# Side-chain changes in a nanobody designed against Coccomyxa enhancer of rudimentary homolog

The starting design was a nanobody that lay against helices and loops of its target, enhancer of rudimentary homolog from Coccomyxa, chiefly through CDR1 and CDR2. All structures and binding effects described here were computed, not measured.

Target sequence: MEKSHTIVLIQRTQAKNSRTFLDYESLSGAVDGICALFERDLKEKYPHQRELTYDVQQLFTWLDRLHDLSALVFDARLTAYLPFNKAWVKEKMLKQLQRQAGVR

Starting nanobody sequence: QVQLQESGGGLVEAGGSLRLSCLGSGLYLFRPRYGWFRQAPGKEREFVASIFLVLNITNYADSVKGRFTISRDNAKNTVYLQMSSLKPEDTAVYYCAGRRFRSPAVWGQGTQVTVSS

Folding the sequences together gives this model.
Amino acid sequence: MEKSHTIVLIQRTQAKNSRTFLDYESLSGAVDGICALFERDLKEKYPHQRELTYDVQQLFTWLDRLHDLSALVFDARLTAYLPFNKAWVKEKMLKQLQRQAGVR
Amino acid sequence: QVQLQESGGGLVEAGGSLRLSCLGSGLYLFRPRYGWFRQAPGKEREFVASIFLVLNITNYADSVKGRFTISRDNAKNTVYLQMSSLKPEDTAVYYCAGRRFRSPAVWGQGTQVTVSS
Repeated sequence: MEKSHTIVLIQRTQAKNSRTFLDYESLSGAVDGICALFERDLKEKYPHQRELTYDVQQLFTWLDRLHDLSALVFDARLTAYLPFNKAWVKEKMLKQLQRQAGVR
Repeated sequence: QVQLQESGGGLVEAGGSLRLSCLGSGLYLFRPRYGWFRQAPGKEREFVASIFLVLNITNYADSVKGRFTISRDNAKNTVYLQMSSLKPEDTAVYYCAGRRFRSPAVWGQGTQVTVSS
């Protein structure tokens, strides 16, 4: 599953034309990609600050403000994509950030 | 480019306290880990403390647990090392380091801490 092709489905606002998808070669890449979307939004909001940081609560609050977020993760055994909701995505993000915290 | 500048080193008596500062500058450093390392003459550089900012998770070398505290002021883009109950064996050059996951560490120039008996 960590190496599985992953499609992230996003609707940023209530407007249906805000729907998009992003695909990644792995679940880990998808998690990093979602973090990067939030990071891009922070840069756009604070374009004159040379260094921006955030904590996980800010990241999760941002995720909760999205109208919709889900993931499709390829399962090689089933040769099909399994659907996962925002809560599952948050869990995977927290675990990945925890692994990053353990790297010296 | 991220640049790190340490300050706050000096001479202090055993049992005393000192606060080191590490001022960071650079572009859009997300999900950083900052750390303090030290090197005494004739010894290898050793880990002292680290903080992973996204989760606010700290780690300490056993030799400094309970005496040193790492912290971060995001508004000032500064990482601190509060040192208390200092011992002569804490004498070293202290280095600040910062990195993102899978990126090379960026190091400061170091600041000397000398603890007299």

Residues are numbered sequentially along each chain, not by an antibody scheme. CDR1 reached from the target's helical E39 and K43 to its R50–Y54 loop, CDR2 covered target V56 and L97–A101, and CDR3 met the target's C-terminus. Each round altered the template, meaning the best design so far, and was compared with it.

## Round 1

The changes were F to K at position 30 and R to A at position 31 in CDR1, and R to S at position 99 in CDR3. F30 had rested against target E39, L42, K43, L52 and Y54, R31 had formed salt bridges with target D32 and E39, and R99 had bonded to the backbone of target R104.

With these installed, the nanobody was predicted to be a far inferior binder. It could not be placed reliably on the target. Hydrophobic and polar anchors were removed together, so no single change could be blamed.

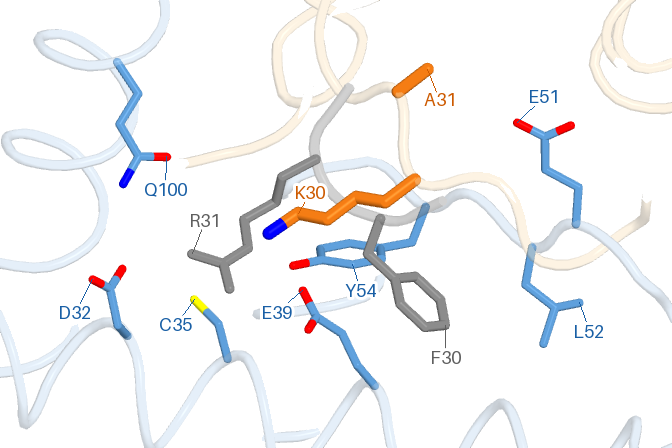
F to K at 30 and R to A at 31, overlaid on the earlier pose near target D32, E39 and Y54, with old side chains gray, new ones orange and target residues blue. Dashes in these pictures mark polar contacts in a single prediction; the text counts only contacts that most of the models share.

## Round 2

The change was L to A at position 55 in CDR2, where leucine had contacted target V56, L97 and Q98.

Swapped into the template, alanine severely impaired predicted binding. No dependable pose emerged, probably because a methyl group could not cover this largely hydrophobic patch.

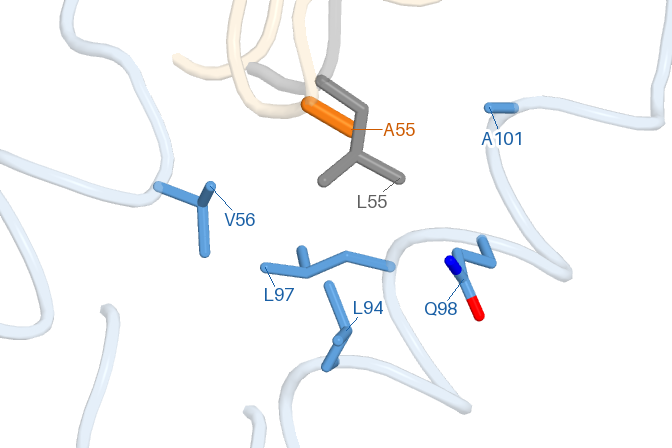
L to A at 55, with target V56, L97 and Q98.

## Round 3

The change was F to V at position 30, whose ring had spanned target E39, L42, K43, L52 and Y54.

Its computed effect was to reduce binding. Valine reached only target E39, suggesting that it underfilled the site in this loop arrangement.

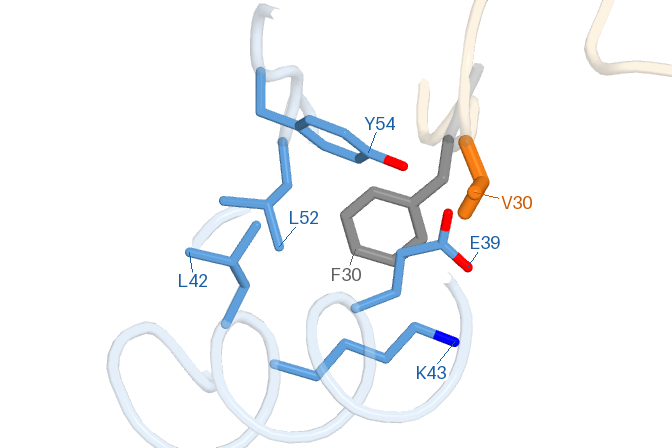
F to V at 30, with target E39, L42, K43, L52 and Y54.

## Round 4

The change was Y to T at position 28 in CDR1. Tyrosine had lain against target K43 and L52 and shared a backbone hydrogen bond with target R50.

With threonine installed, the nanobody was predicted to be an equivalent binder, and the template was kept. T28 bonded to the backbone of target R50 and L52, while binder G26 gained a bond to target E51, plausibly offsetting the lost ring.

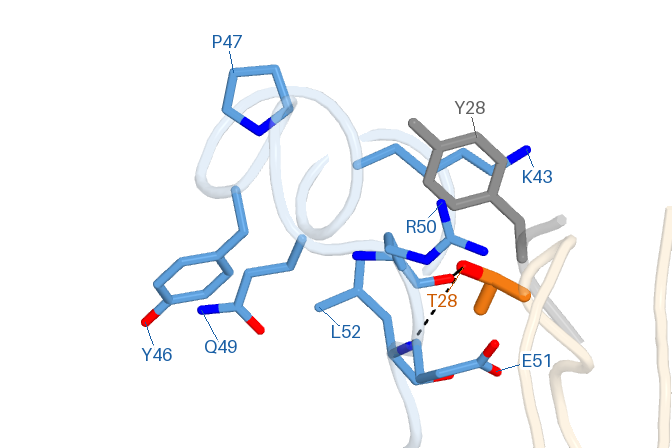
Y to T at 28, with target K43, R50, E51 and L52.

## Round 5

The changes were L to G at position 29 and F to V at position 30 in CDR1, and R to Q at position 100 in CDR3. L29 had touched target E51, F30 had filled the site between target E39 and Y54, and R100 had only grazed target E39.

Together they boosted predicted binding, and the variant became the template. G29 formed backbone hydrogen bonds with target R50 and L52, and binder L27 did so with target E51. V30 touched target E39 and L52, and Q100 hydrogen-bonded to target E51. Glycine's flexibility may have let the two backbones pair. Valine alone had been unfavorable, so the gain probably depended on one or both of the other changes.

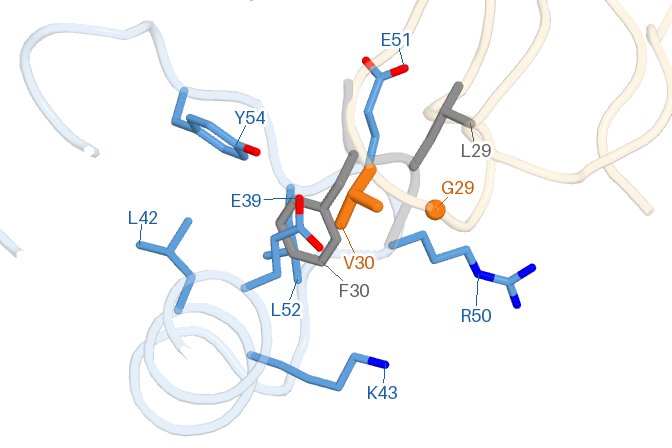
L to G at 29 and F to V at 30, with target E39, R50, E51 and L52.

## Round 6

The change was R to S at position 31, where arginine had still formed salt bridges with target D32 and E39.

In the model, this reduced binding. Serine only skimmed target E51, L52 and T53, and binder L27 lost its backbone bond to target E51. Removing this positive charge from the acidic patch was a likely cause.

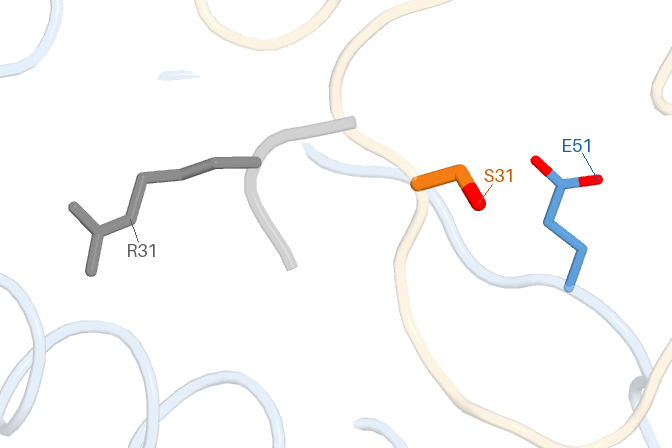
R to S at 31, with the old binder overlaid on the new pose beside target E51.

## Round 7

The change was P to R at position 32 in CDR1, where proline had touched target E51.

With arginine installed, the nanobody was predicted to be a superior binder, and it became the template. R32 formed a salt bridge with target E39 and a hydrogen bond with target Q100, while binder V30 gained contact with target K43 and Y54. Binder R31 gave up its salt bridges and lay against target E51. Position 32 appeared to be the better place from which to reach the acidic helix.

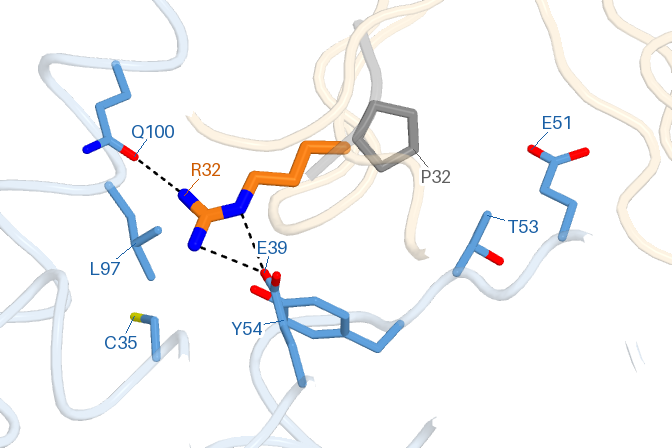
P to R at 32, with target E39, E51 and Q100.

## Round 8

The change was again Y to T at position 28, where tyrosine now rested against target R50.

Swapped into this template, threonine left predicted binding essentially unaltered and was not adopted. It also touched target R50, so that contact apparently needed no ring.

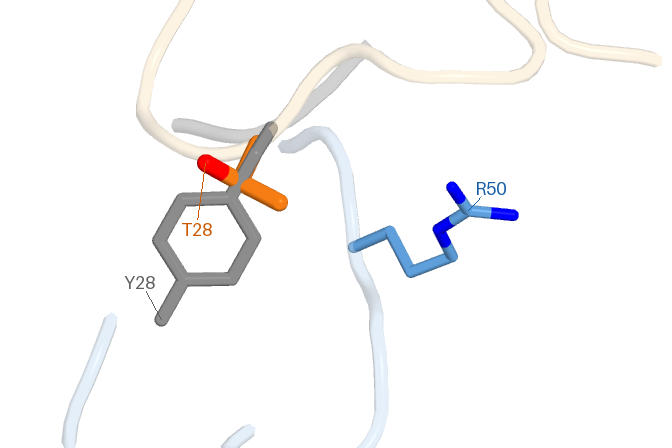
Y to T at 28, with target R50.

## Round 9

The change was Y to F at position 28, removing the hydroxyl from the residue beside target R50.

The modelled effect was a large reduction in binding. Phenylalanine kept the contact with target R50 and added one with K43, so the contacts did not explain the loss. The hydroxyl shared by tyrosine and threonine may have mattered.

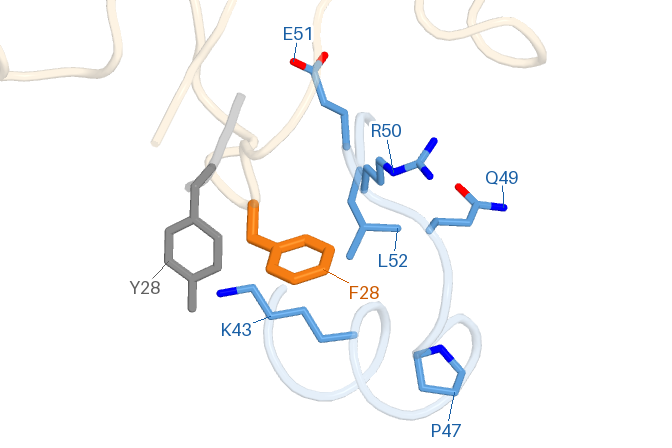
Y to F at 28, with the old binder overlaid on the new pose near target K43 and R50.

## Round 10

The changes were Y to H at position 28, L to I at position 55, and R to L at position 102 in CDR3. Y28 had touched target R50, L55 had covered target V56, L97 and Q98, and R102 had formed a salt bridge with target D32.

With these installed, the nanobody was predicted to be an inferior binder. H28 and I55 retained the earlier contacts, and I55 added target A101, but L102 had no lasting partner. The lost salt bridge was a plausible cause, although it was not tested alone.

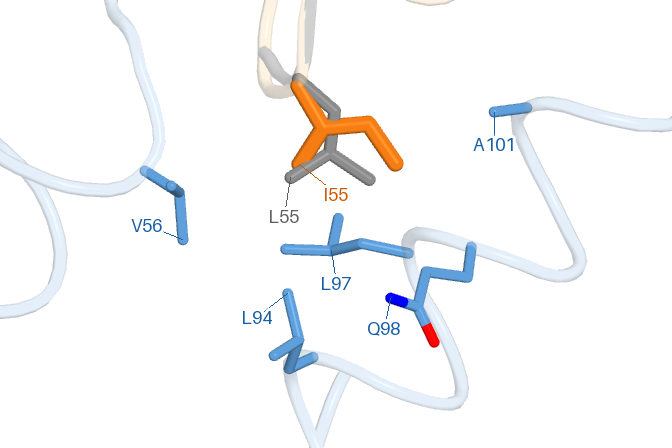
L to I at 55, with target V56, L97, Q98 and A101.

## Round 11

The change was Y to Q at position 28, the residue lying against target R50.

Placed in the template, glutamine strongly impaired predicted binding. It made no persistent contact, and binder N59 lost its bond to the backbone of target A101. Polarity alone did not seem sufficient at this position.

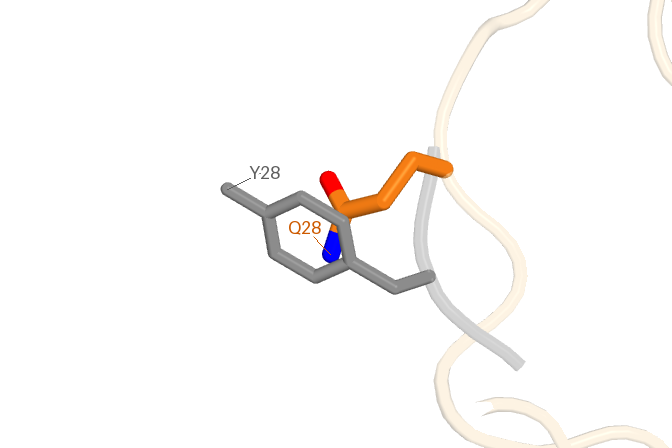
Y to Q at 28, with the old binder overlaid on the new pose and no target residue near enough to draw.

## Round 12

The change was V to L at position 30, where valine had contacted target E39, K43, L52 and Y54.

Its computed effect was to reduce binding. Leucine touched the same residues, leaving the loss unexplained by contacts. Although phenylalanine had suited the starting loop, the remodelled loop may have preferred a compact side chain.

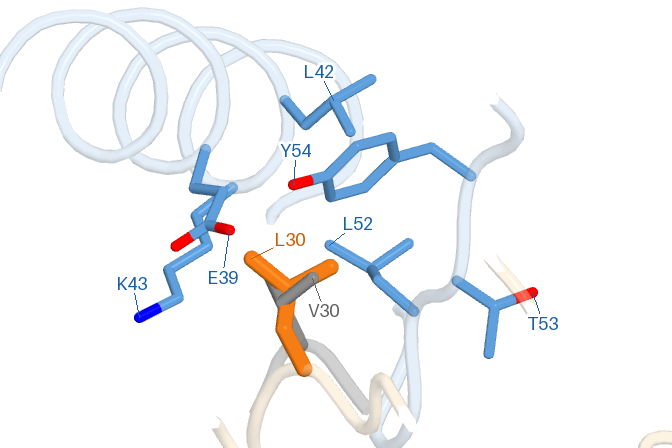
V to L at 30, with target E39, K43, L52 and Y54.

## Round 13

The change was I to S at position 57 in CDR2, where isoleucine had rested on target A101.

With serine installed, the nanobody was predicted to be an equivalent binder, and isoleucine was retained. Serine only brushed target A101, suggesting that this contact contributed little.

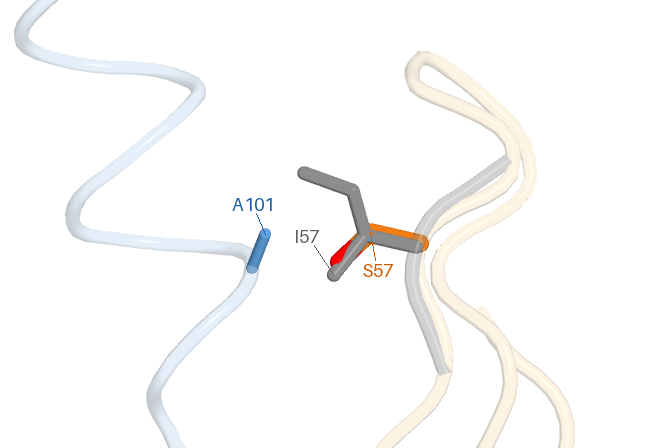
I to S at 57, with target A101.

## Round 14

The changes were Y to S at position 28 and, in CDR2, F to W at position 52 and L to S at position 53. Y28 had touched target R50, F52 had lain across target L97, Q100 and A101, and L53 had met target T53.

Introduced together, they severely impaired predicted binding. The complex had no trustworthy pose. Tryptophan may have crowded the helix, or the serines may have removed useful packing, but these effects could not be separated.

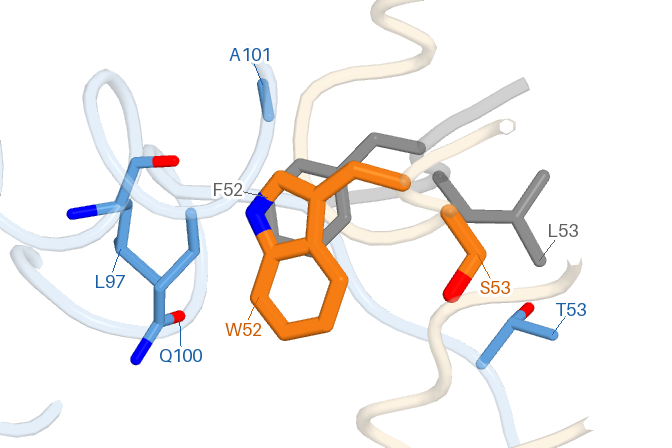
F to W at 52 and L to S at 53, with target T53, L97, Q100 and A101.

## Round 15

The change was Y to Q at position 34 in CDR1. Tyrosine had both leaned on and hydrogen-bonded to target E51.

The predicted effect was a large reduction in binding. Glutamine held no stable contact, and the salt bridge to target E51 passed from binder framework R72 to binder R31. Tyrosine's reach and rigidity probably helped to position this glutamate.

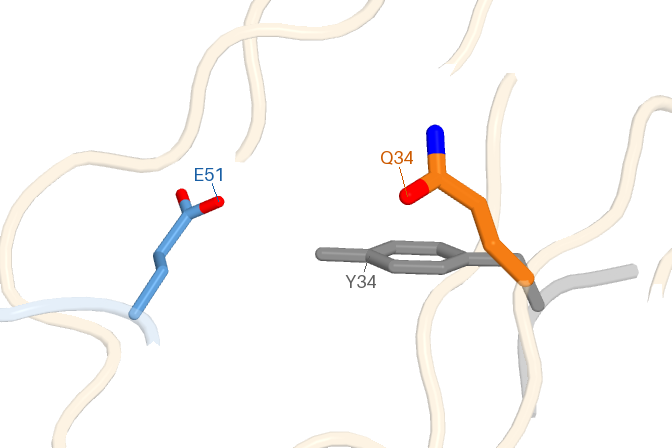
Y to Q at 34, with target E51.

## Round 16

The change was I to M at position 57, beside target A101.

With methionine installed, the nanobody was predicted to be a far inferior binder. Its placement on the target became uncertain. Since serine had been tolerated, the longer side chain may have lacked room against the helix.

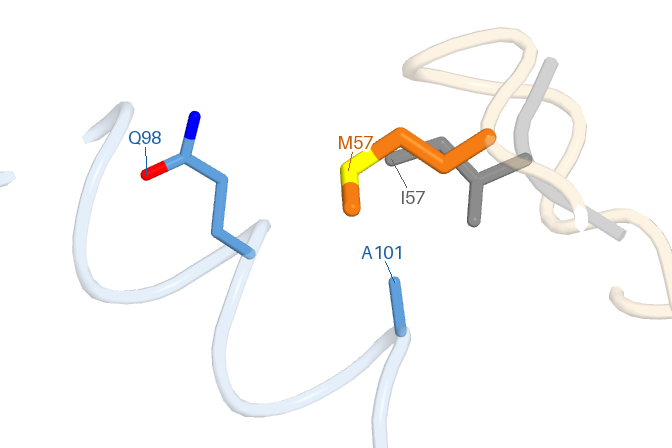
I to M at 57, with target Q98 and A101.

## Round 17

The change was L to R at position 55, where leucine had covered target V56, L97 and Q98.

Swapped into the template, arginine severely impaired predicted binding. As with alanine, no reliable pose was found. The patch appeared to need a sizeable nonpolar side chain, which a charged one could not replace.

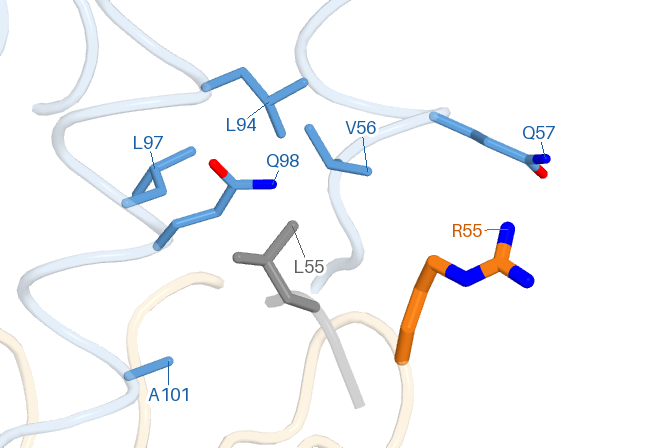
L to R at 55, overlaid on the earlier pose near target V56, L97 and Q98.

## Round 18

The change was R to Q at position 31. Arginine had lain against target E51 and shared a backbone hydrogen bond with target L52.

In the model, this boosted binding, and the variant became the template. Q31 kept the backbone bond, and binder framework N77 gained contact with target E51. Unlike in round 6, binder R32 already served the acidic helix, so the charge at 31 was probably dispensable. The shorter glutamine may have eased crowding around target E51.

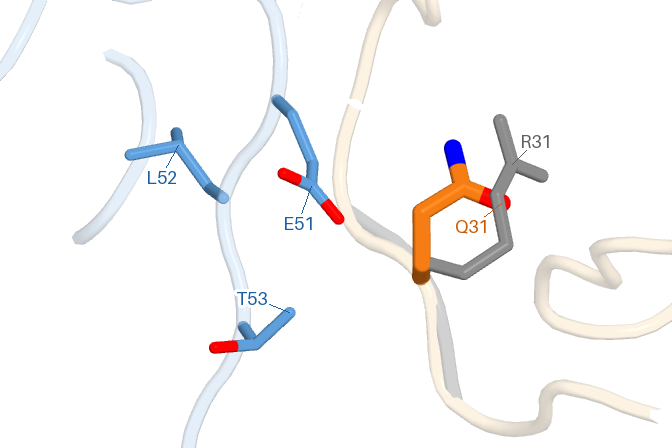
R to Q at 31, with target E51, L52 and T53.

## Round 19

The changes were G to V at position 29 in CDR1, V to L at position 54 in CDR2, and F to L at position 101 in CDR3. G29 had paired with the backbone of target R50 and L52. Binder V54 had contacted target Y54, V56 and L97, and F101 had touched target D32.

With these installed, the nanobody was predicted to be a far inferior binder. V29 and L101 kept the earlier contacts, while L54 lost its packing against target V56 but retained a backbone bond to it. Binder L27 and Q31 lost their backbone bonds to the target loop. Added bulk at 29 may have disturbed that pairing, although no change was isolated.

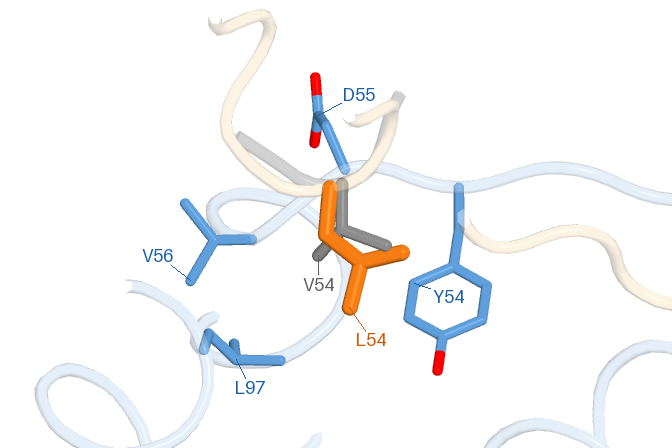
V to L at 54, with target Y54, D55, V56 and L97.

## The final design and what the target favored

The best design came from round 18 and was predicted to bind far better than the start, with a confidently modelled interface. It carried L to G at position 29, F to V at 30, R to Q at 31, P to R at 32 and R to Q at 100.

Final nanobody sequence: QVQLQESGGGLVEAGGSLRLSCLGSGLYGVQRRYGWFRQAPGKEREFVASIFLVLNITNYADSVKGRFTISRDNAKNTVYLQMSSLKPEDTAVYYCAGRQFRSPAVWGQGTQVTVSS

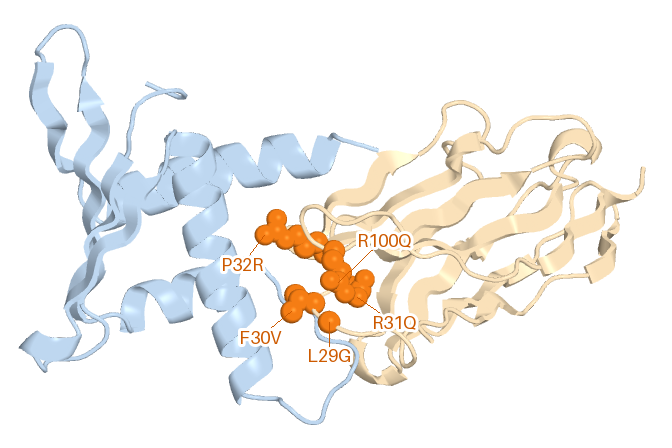
The final complex, with the target pale blue, the binder pale orange and side chains that differ from the start as orange spheres.

The predictions favored a CDR1 whose backbone paired with target R50–L52, with glycine at binder position 29, compact valine at 30 and glutamine at 31. Target E51 was held by binder Y34, R72 and N77. The acidic helix favored positive partners, with binder R32 at target E39 and, less certainly, binder R102 at target D32. The surface from target V56 to L97 and A101 favored hydrophobic CDR2 residues, most clearly L55, alongside F52 and V54.

Binder position 28 accepted tyrosine or threonine, and position 57 accepted isoleucine or serine. The predictions argued against phenylalanine or glutamine at 28, leucine at 30, glutamine at 34, alanine or arginine at 55, methionine at 57, and removing the arginine at 31 before another was in place to meet target E39.